User: A tryptophan sits on a helix of the putative bacterial mRNA interferase YoeB, in the site facing this nanobody. What does that surface want from a binder?

YoeB: MKIVFNERAWQEYMFWVSNDKMIVKKINELIKDIIKDPYSGIGKPEKLKYDKKDLYSRRINLEHRLVYHIENNNLIITSCKYHYNKE

Starting nanobody: QVQLVESGGGLVQAGGSLRLSCAASGRTDNILFMGWFRQAPGKEREFVAVVSWDTGSTDYAHSVKGRFTISRDNAKNTVYLQMNSLKPEDTAVYYCAVLAQGGDVGLDAYWGQGTQVTVSS

Predicted complex (target, then binder):
């Protein structure tokens, strides 16, 4: 399964590389777990209700979420800083 | 397992131009993104520009849009940063950055050594 970052996710990931390596480590753990099973595992997987794409989230910490979807056997990371709107 | 060699930094007057290069070697078959960050004295390292290795899609920090252009040469595993209309606030150490997919290890980030860009008024 190939990993694809959109532009927002790449910027946010590299922000974490420069500012908080513990968050990078957590993101990497979540991505490895998603590759094994995209829909269950660590970080409290949650399907996002307000988007017609099958977007999922995993918890990085209290404040931040990893948001992703699967498309054509690609893991597409869409963001990894802040959290999505719950509504 | 990725080595980055940067070049092209230097001293330039305001309004001038510089072109930075960054060549990647080693395990280059798993690169996802290459790009540039910069760090001015007393400030945090900040995003400048990025290119997606597979698609060639690019993005820029707002402060450099229209003045800087990132490009790639996949055959040489090299990215370039053309910096035009340089301002004193562009003075910083510029770092090449690579995000690669490790085998079973996950994602790995690599930084170059940095190249100094100094813009005098």
């Amino acid at each position: 399964m190939k990993i694809v970052f959109n532009e927002r996710a790449w910027q946010e990931y590299m922000f974490w590389v420069s500012n908080d390596k513990m968050i990078v480590k957590k993101i990497n753990e979540l991505i490895k777990d998603i590759i094994k099973d995209p829909y269950s595992g660590i970080g409290k997987p949650e399907k996002l209700k307000y988007d017609k794409k099958d977007l999922y989230s995993r918890r990085i910490n209290l404040e931040h979420r990893l948001v992703y979807h699967i498309e054509n056997n690609n893991l597409i990371i869409t963001s990894c800083k802040y959290h999505y709107n719950k509504e | 397992q990725v080595q980055l060699v940067e070049s092209g930094g230097g001293l330039v007057q305001a309004g001038g131009s510089l072109r930075l290069s960054c060549a990647a070697s080693g395990r280059t078959d798993n690169i996802l993104f290459m790009g540039w960050f910069r760090q001015a004295p007393g400030k945090e390292r900040e995003f400048v520009a990025v290119v997606s290795w597979d698609t060639g899609s690019t993005d820029y920090a707002h402060s450099v849009k229209g003045r800087f252009t990132i490009s790639r040469d996949n055959a040489k595993n090299t990215v370039y940063l053309q910096m035009n209309s340089l301002k004193p606030e562009d003075t910083a150490v510029y770092y090449c950055a690579v995000l690669a997919q490790g085998g079973d290890v996950g994602l790995d980030a690599y930084w170059g050594q940095g190249t100094q860009v100094t813009v005098s008024s």

Model: The structures here are modelled, and every effect on binding is predicted from them rather than measured. Each step is compared with the baseline, the best design so far. Changed residues are the nanobody's, and their contact partners are YoeB's. Numbering is sequential, not an antibody scheme.

User: What happens with Val50 to Ile and Leu107 to Gly?

Model: Val50 rests against Trp10, while Leu107 meets Phe5 and Tyr13 and has a backbone hydrogen bond to Asn28. Predicted affinity falls. No reliable pose emerges, perhaps because glycine removes hydrophobic packing.

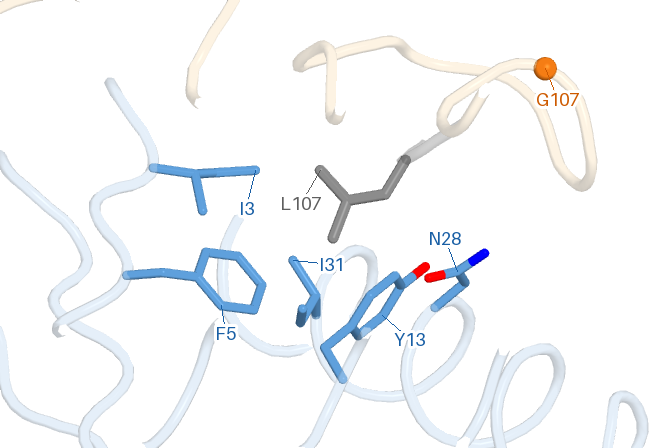
Leu107 to Gly on the earlier pose, near Phe5 and Tyr13, with old side chains gray, new orange and target residues blue. In every panel, a dashed line is a polar contact in that particular model; the discussion ignores those that don't recur across predictions.

User: And Val50 to Leu, Asp104 to Thr, Gly106 to Tyr and Leu107 to Ile?

Model: Besides those same two packing residues, this alters Asp104, which grazes Lys32, and Gly106, which has no steady partner. The variant underperforms in silico, with no dependable pose to explain why.

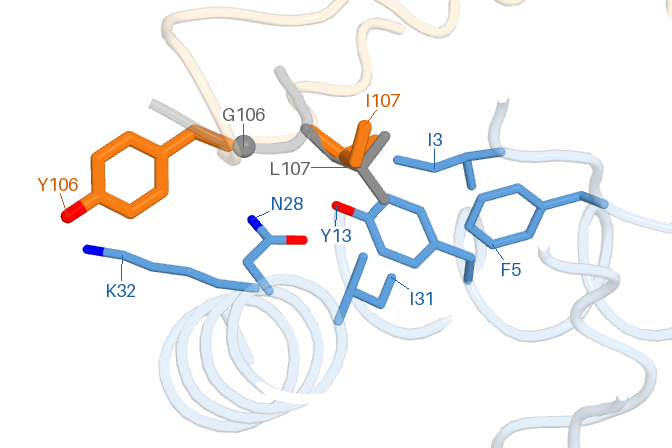
Leu107 to Ile and Gly106 to Tyr near target Tyr13 and Lys32.

User: What about Phe33 to Trp, Val50 to Met and Thr58 to Val?

Model: Phe33 in CDR1 contacts Phe5 and shares Trp10 with Val50; Thr58 brushes Glu7. Predicted affinity is about level, though the pose is uncertain. The baseline stays.

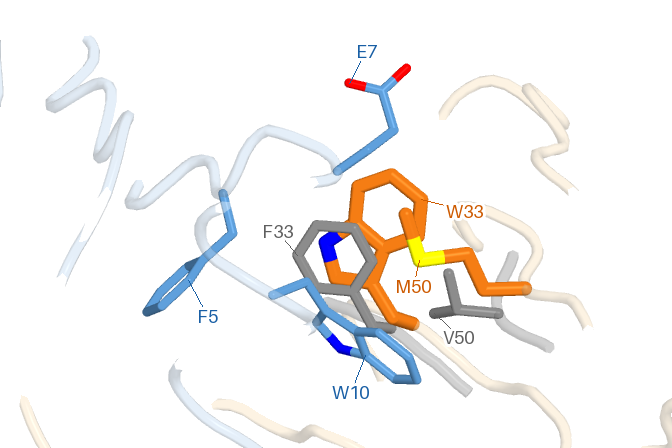
Phe33 to Trp and Val50 to Met near target Trp10.

User: Asp59 to Glu alone?

Model: Asp59 in CDR2 hydrogen-bonds to Gln11 and lies against the like-charged Glu7. The score is essentially unchanged, so aspartate stays. Glutamate still borders Glu7 and loses the Gln11 bond, possibly offset by a new one from nanobody Trp111 to Ser18.

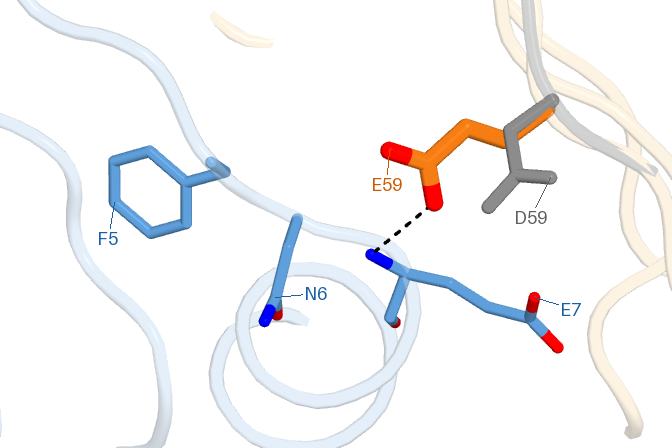
Asp59 to Glu near target Glu7, overlaid on the new pose.

User: And Asp54 to Glu?

Model: Asp54 leans on Lys2 and forms a salt bridge with it. This ties in silico and is set aside. The bridge survives, suggesting either acid serves.

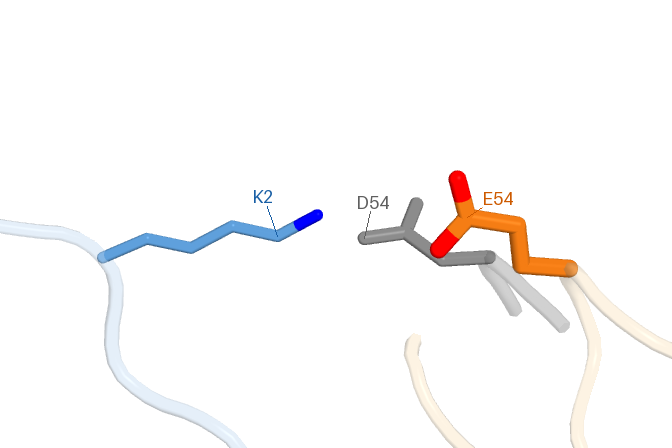
Asp54 to Glu beside target Lys2.

User: How about Ser52 to Arg, Ala100 to Val, Asp104 to Met and Val105 to Ala?

Model: The first two lack steady contacts, and the others skim Lys32. Predicted affinity rises, making this the baseline. Arg52 now packs against Val4, despite the nearby positive Lys2. That packing may help, but no change is isolated.

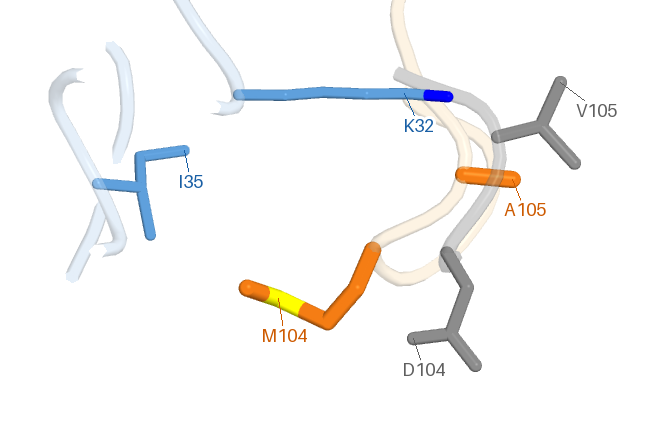
Val105 to Ala and Asp104 to Met near target Lys32 and Ile35.

User: Leu99 to Arg with Gln101 to Glu?

Model: In CDR3, Leu99 nestles among Phe5, Trp10 and Tyr13, and Gln101 touches Ile3. The pair is far inferior by the score and has no trustworthy pose. Charges probably suit this hydrophobic patch poorly.

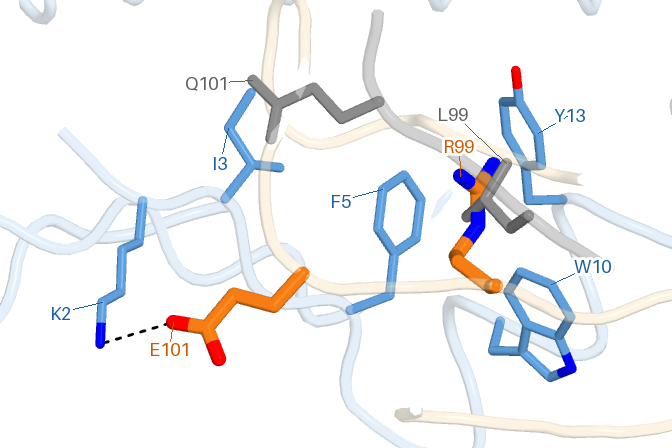
Leu99 to Arg and Gln101 to Glu near target Ile3, Phe5 and Tyr13.

User: What of Asp54 to Glu, Gln101 to Asn and Ala109 to Leu?

Model: Asp54 pairs with Lys2, Gln101 meets Ile3, and Ala109 contacts Met14 and Val17. This step outperforms in silico and becomes the baseline. Glu54 keeps the bridge, Asn101 adds a hydrogen bond to Met1's backbone, and Leu109 retains Val17. The pose shifts, bringing nanobody Phe33 and Phe47 onto Met14, and nanobody Phe37 onto Val17; the latter two phenylalanines leave Trp10. The gain may reflect this whole rearrangement.

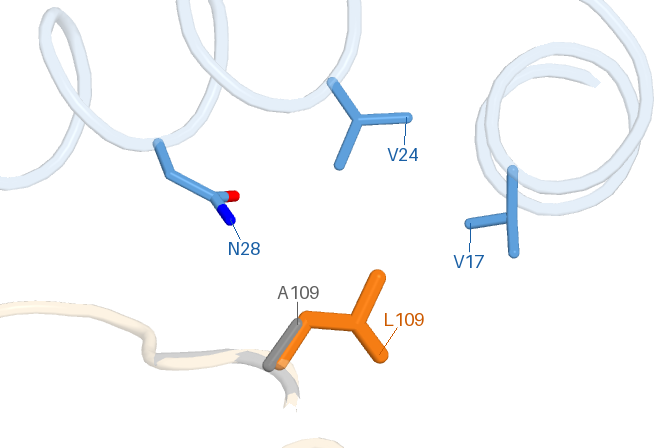
Ala109 to Leu near target Val17, overlaid on the new pose.

User: Val50 to Asp, Leu99 to Met and Gly103 to Met?

Model: Val50 now covers Trp10 and Met14, Leu99 meets Tyr13, and Gly103 grazes Ile35. Predicted affinity falls sharply. The pose is unresolved, but burying an acid at position 50 is a plausible cost.

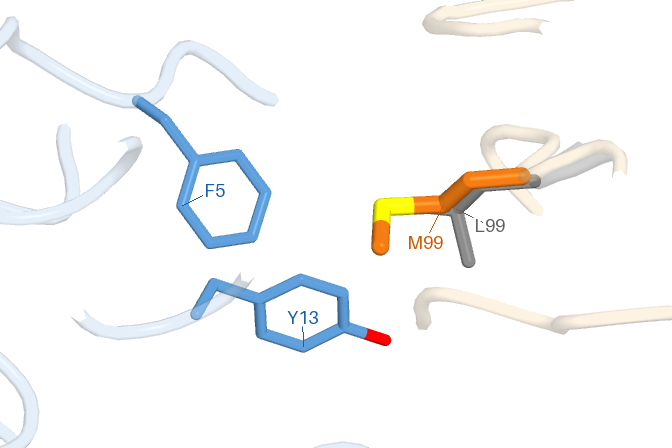
Leu99 to Met on the earlier pose, near target Phe5 and Tyr13.

User: And Phe33 to Tyr, Val50 to Thr, Leu99 to Arg and Gly103 to Ala?

Model: Those same three positions change along with Phe33, which spans Trp10, Tyr13 and Met14. The design underperforms badly in silico and finds no convincing pose, probably because polar groups enter the hydrophobic center.

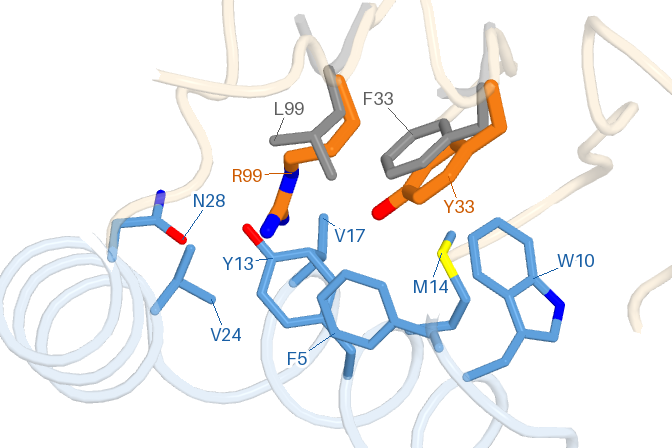
Phe33 to Tyr and Leu99 to Arg on the earlier pose, near target Trp10 and Tyr13.

User: What does Arg52 to Trp do?

Model: In the shifted pose, Arg52 bonds to Phe5's backbone, forms a salt bridge with Glu7 and lies against Trp10. Predicted affinity falls steeply, leaving no reliable pose. Tryptophan presumably cannot replace that combination of reach and charge.

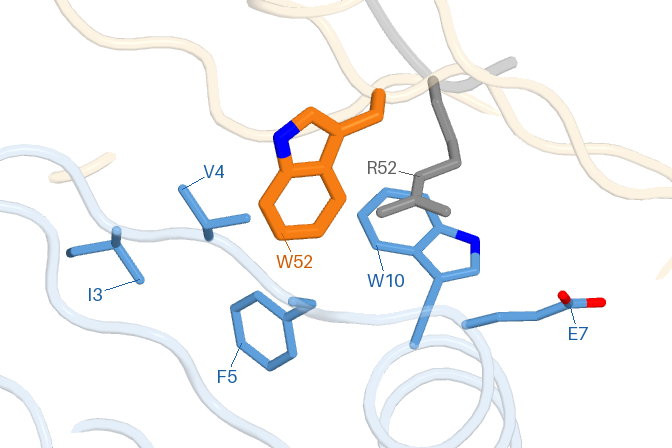
Arg52 to Trp near target Phe5, Glu7 and Trp10.

User: Phe33 to Asn with Arg52 to Leu?

Model: Both original residues press on Trp10, alongside their other contacts. By the score, this is far inferior. Its placement is uncertain, but losing both an aromatic ring and a salt bridge could explain the result.

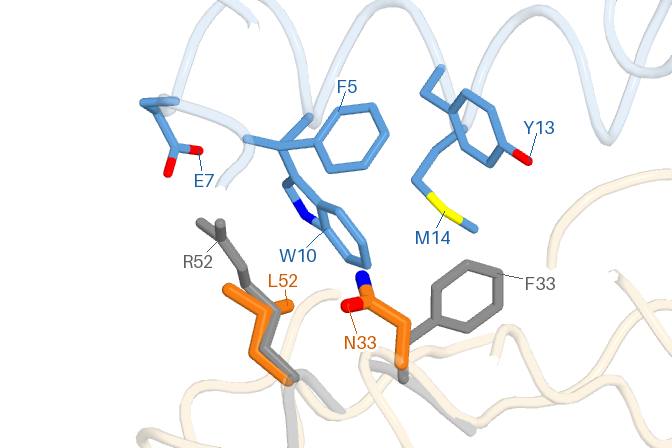
Arg52 to Leu and Phe33 to Asn on the earlier pose, near target Glu7 and Trp10.

User: How do Leu99 to Ile and Leu107 to Pro fare?

Model: Leu99 touches Tyr13, while Leu107 sits among Ile3, Phe5, Asn28 and Ile31. They underperform heavily in silico, without a settled pose. Proline may distort CDR3, and isoleucine's branching may also fit poorly.

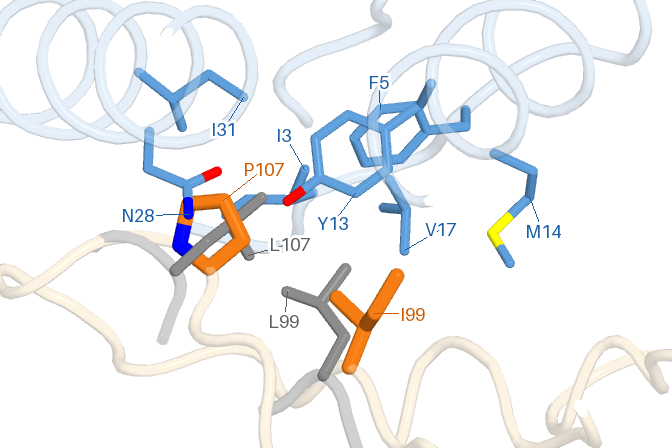
Leu107 to Pro and Leu99 to Ile near target Phe5, Tyr13 and Ile31.

User: Asp59 to Asn, Gly103 to Ser and Leu107 to Trp?

Model: Asp59 bonds to Gln11, Gly103 brushes Ile35, and Leu107 occupies that same patch. Predicted affinity falls a long way. Asn59 trades its bond for Met14 packing, Ser103 grazes Met1, Trp107 loses Phe5, and nanobody Phe47 loses a backbone bond to Ser18. Tryptophan may be too bulky here.

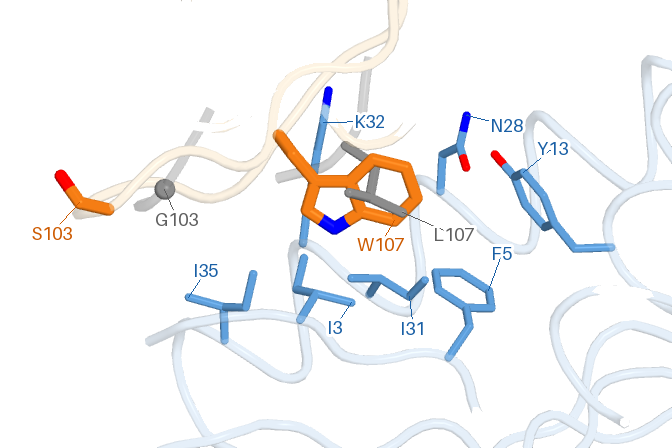
Leu107 to Trp and Gly103 to Ser near target Ile3, Ile31 and Ile35.

User: What about Arg52 to Asn, Glu54 to Asp, Gly102 to Ile and Met104 to Asp?

Model: Arg52 engages Phe5, Glu7 and Trp10, Glu54 pairs with Lys2, Gly102 lacks a partner, and Met104 rests on Ile35. The result is much inferior by the score. Asp54 keeps the bridge and Ile102 stays free, but Asn52 only skims Trp10, and Asp104 only Lys32. Those two losses are the likely cause.

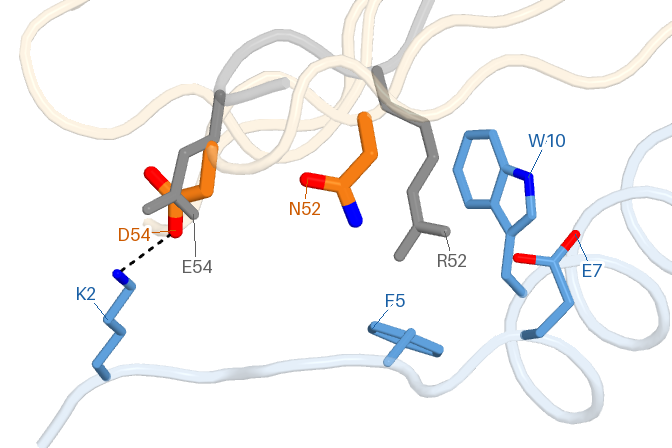
Arg52 to Asn and Glu54 to Asp near target Lys2 and Glu7.

User: And Asp108 to Lys?

Model: Asp108 in CDR3 has no lasting target contact. Predicted affinity rises, and the change joins the baseline. Lys108 has no partner either, while nanobody Asp59 switches its hydrogen bond from Gln11 to Trp10. The contacts do not explain the gain.

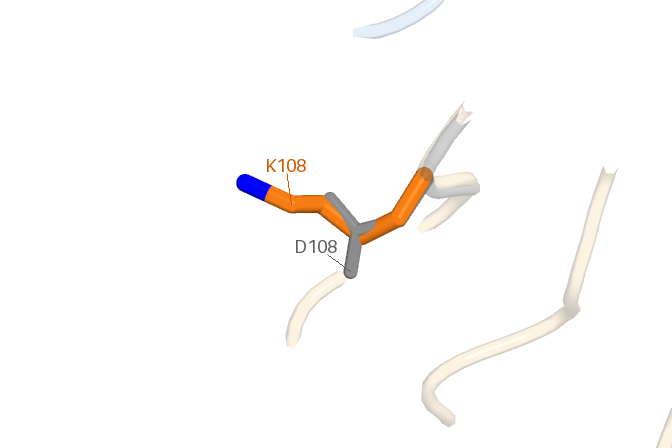
Asp108 to Lys, with no target residue close enough to draw.

User: Asp29 to Phe with Asp59 to Glu?

Model: Asp29 in CDR1 lacks steady contacts; Asp59 bonds to Trp10 near Glu7. The pair outperforms the baseline in silico and is kept. Phe29 gains no partner, whereas Glu59, still near Glu7, bonds to both Trp10 and Gln11 and packs against Trp10. Glutamate was neutral earlier, so its reach may help only in the shifted pose, or Phe29 may contribute indirectly.

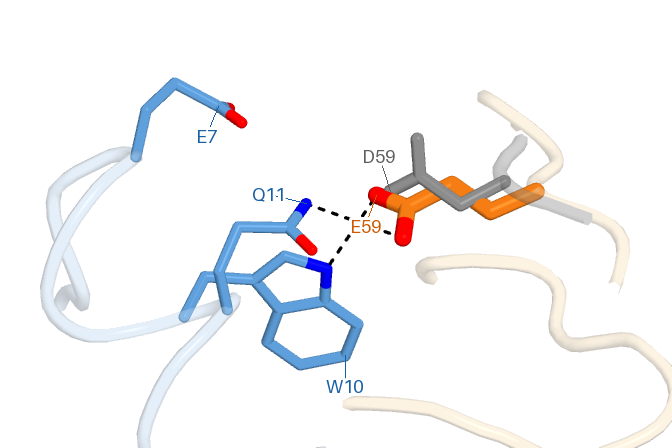
Asp59 to Glu near target Glu7, Trp10 and Gln11.

User: Which design is best overall?

Model: That latest one, which is far superior to the start by the score and has a confidently modelled interface.

Its sequence: QVQLVESGGGLVQAGGSLRLSCAASGRTFNILFMGWFRQAPGKEREFVAVVRWETGSTEYAHSVKGRFTISRDNAKNTVYLQMNSLKPEDTAVYYCAVLVNGGMAGLKLYWGQGTQVTVSS

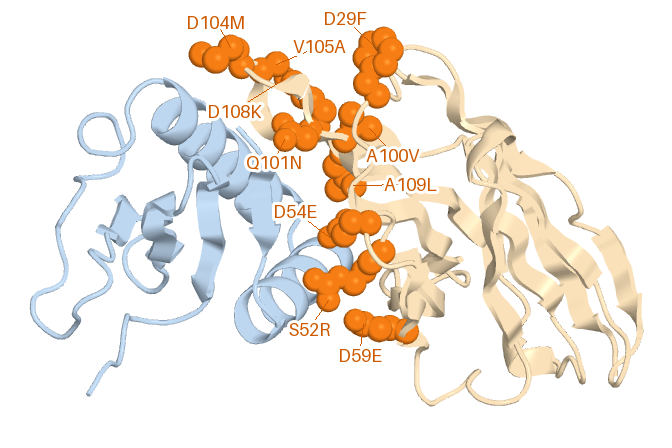
The final complex, with YoeB pale blue, the nanobody pale orange and changed side chains as orange spheres.

User: So what does this target want?

Model: The predictions favor a hydrophobic center: nanobody Phe33 and Val50 over target Trp10 and Met14, Leu99 against Tyr13, and Leu107 among Ile3, Phe5 and Ile31. Framework aromatics and Leu109 extend that cover across Met14 and Val17, while Met104 reaches Ile35.

Around the center, they favor arginine at nanobody position 52 for Glu7 and Phe5's backbone, an acid at 54 for Lys2, and hydrogen-bonding side chains at 59 and 101. Lysine is preferred to aspartate at 108, for unclear reasons.

They argue against replacing Arg52. Less directly, since these changes come in groups, they also disfavor polar or charged residues at 33, 50 and 99, and swapping Leu107 for glycine, proline or a bulky ring.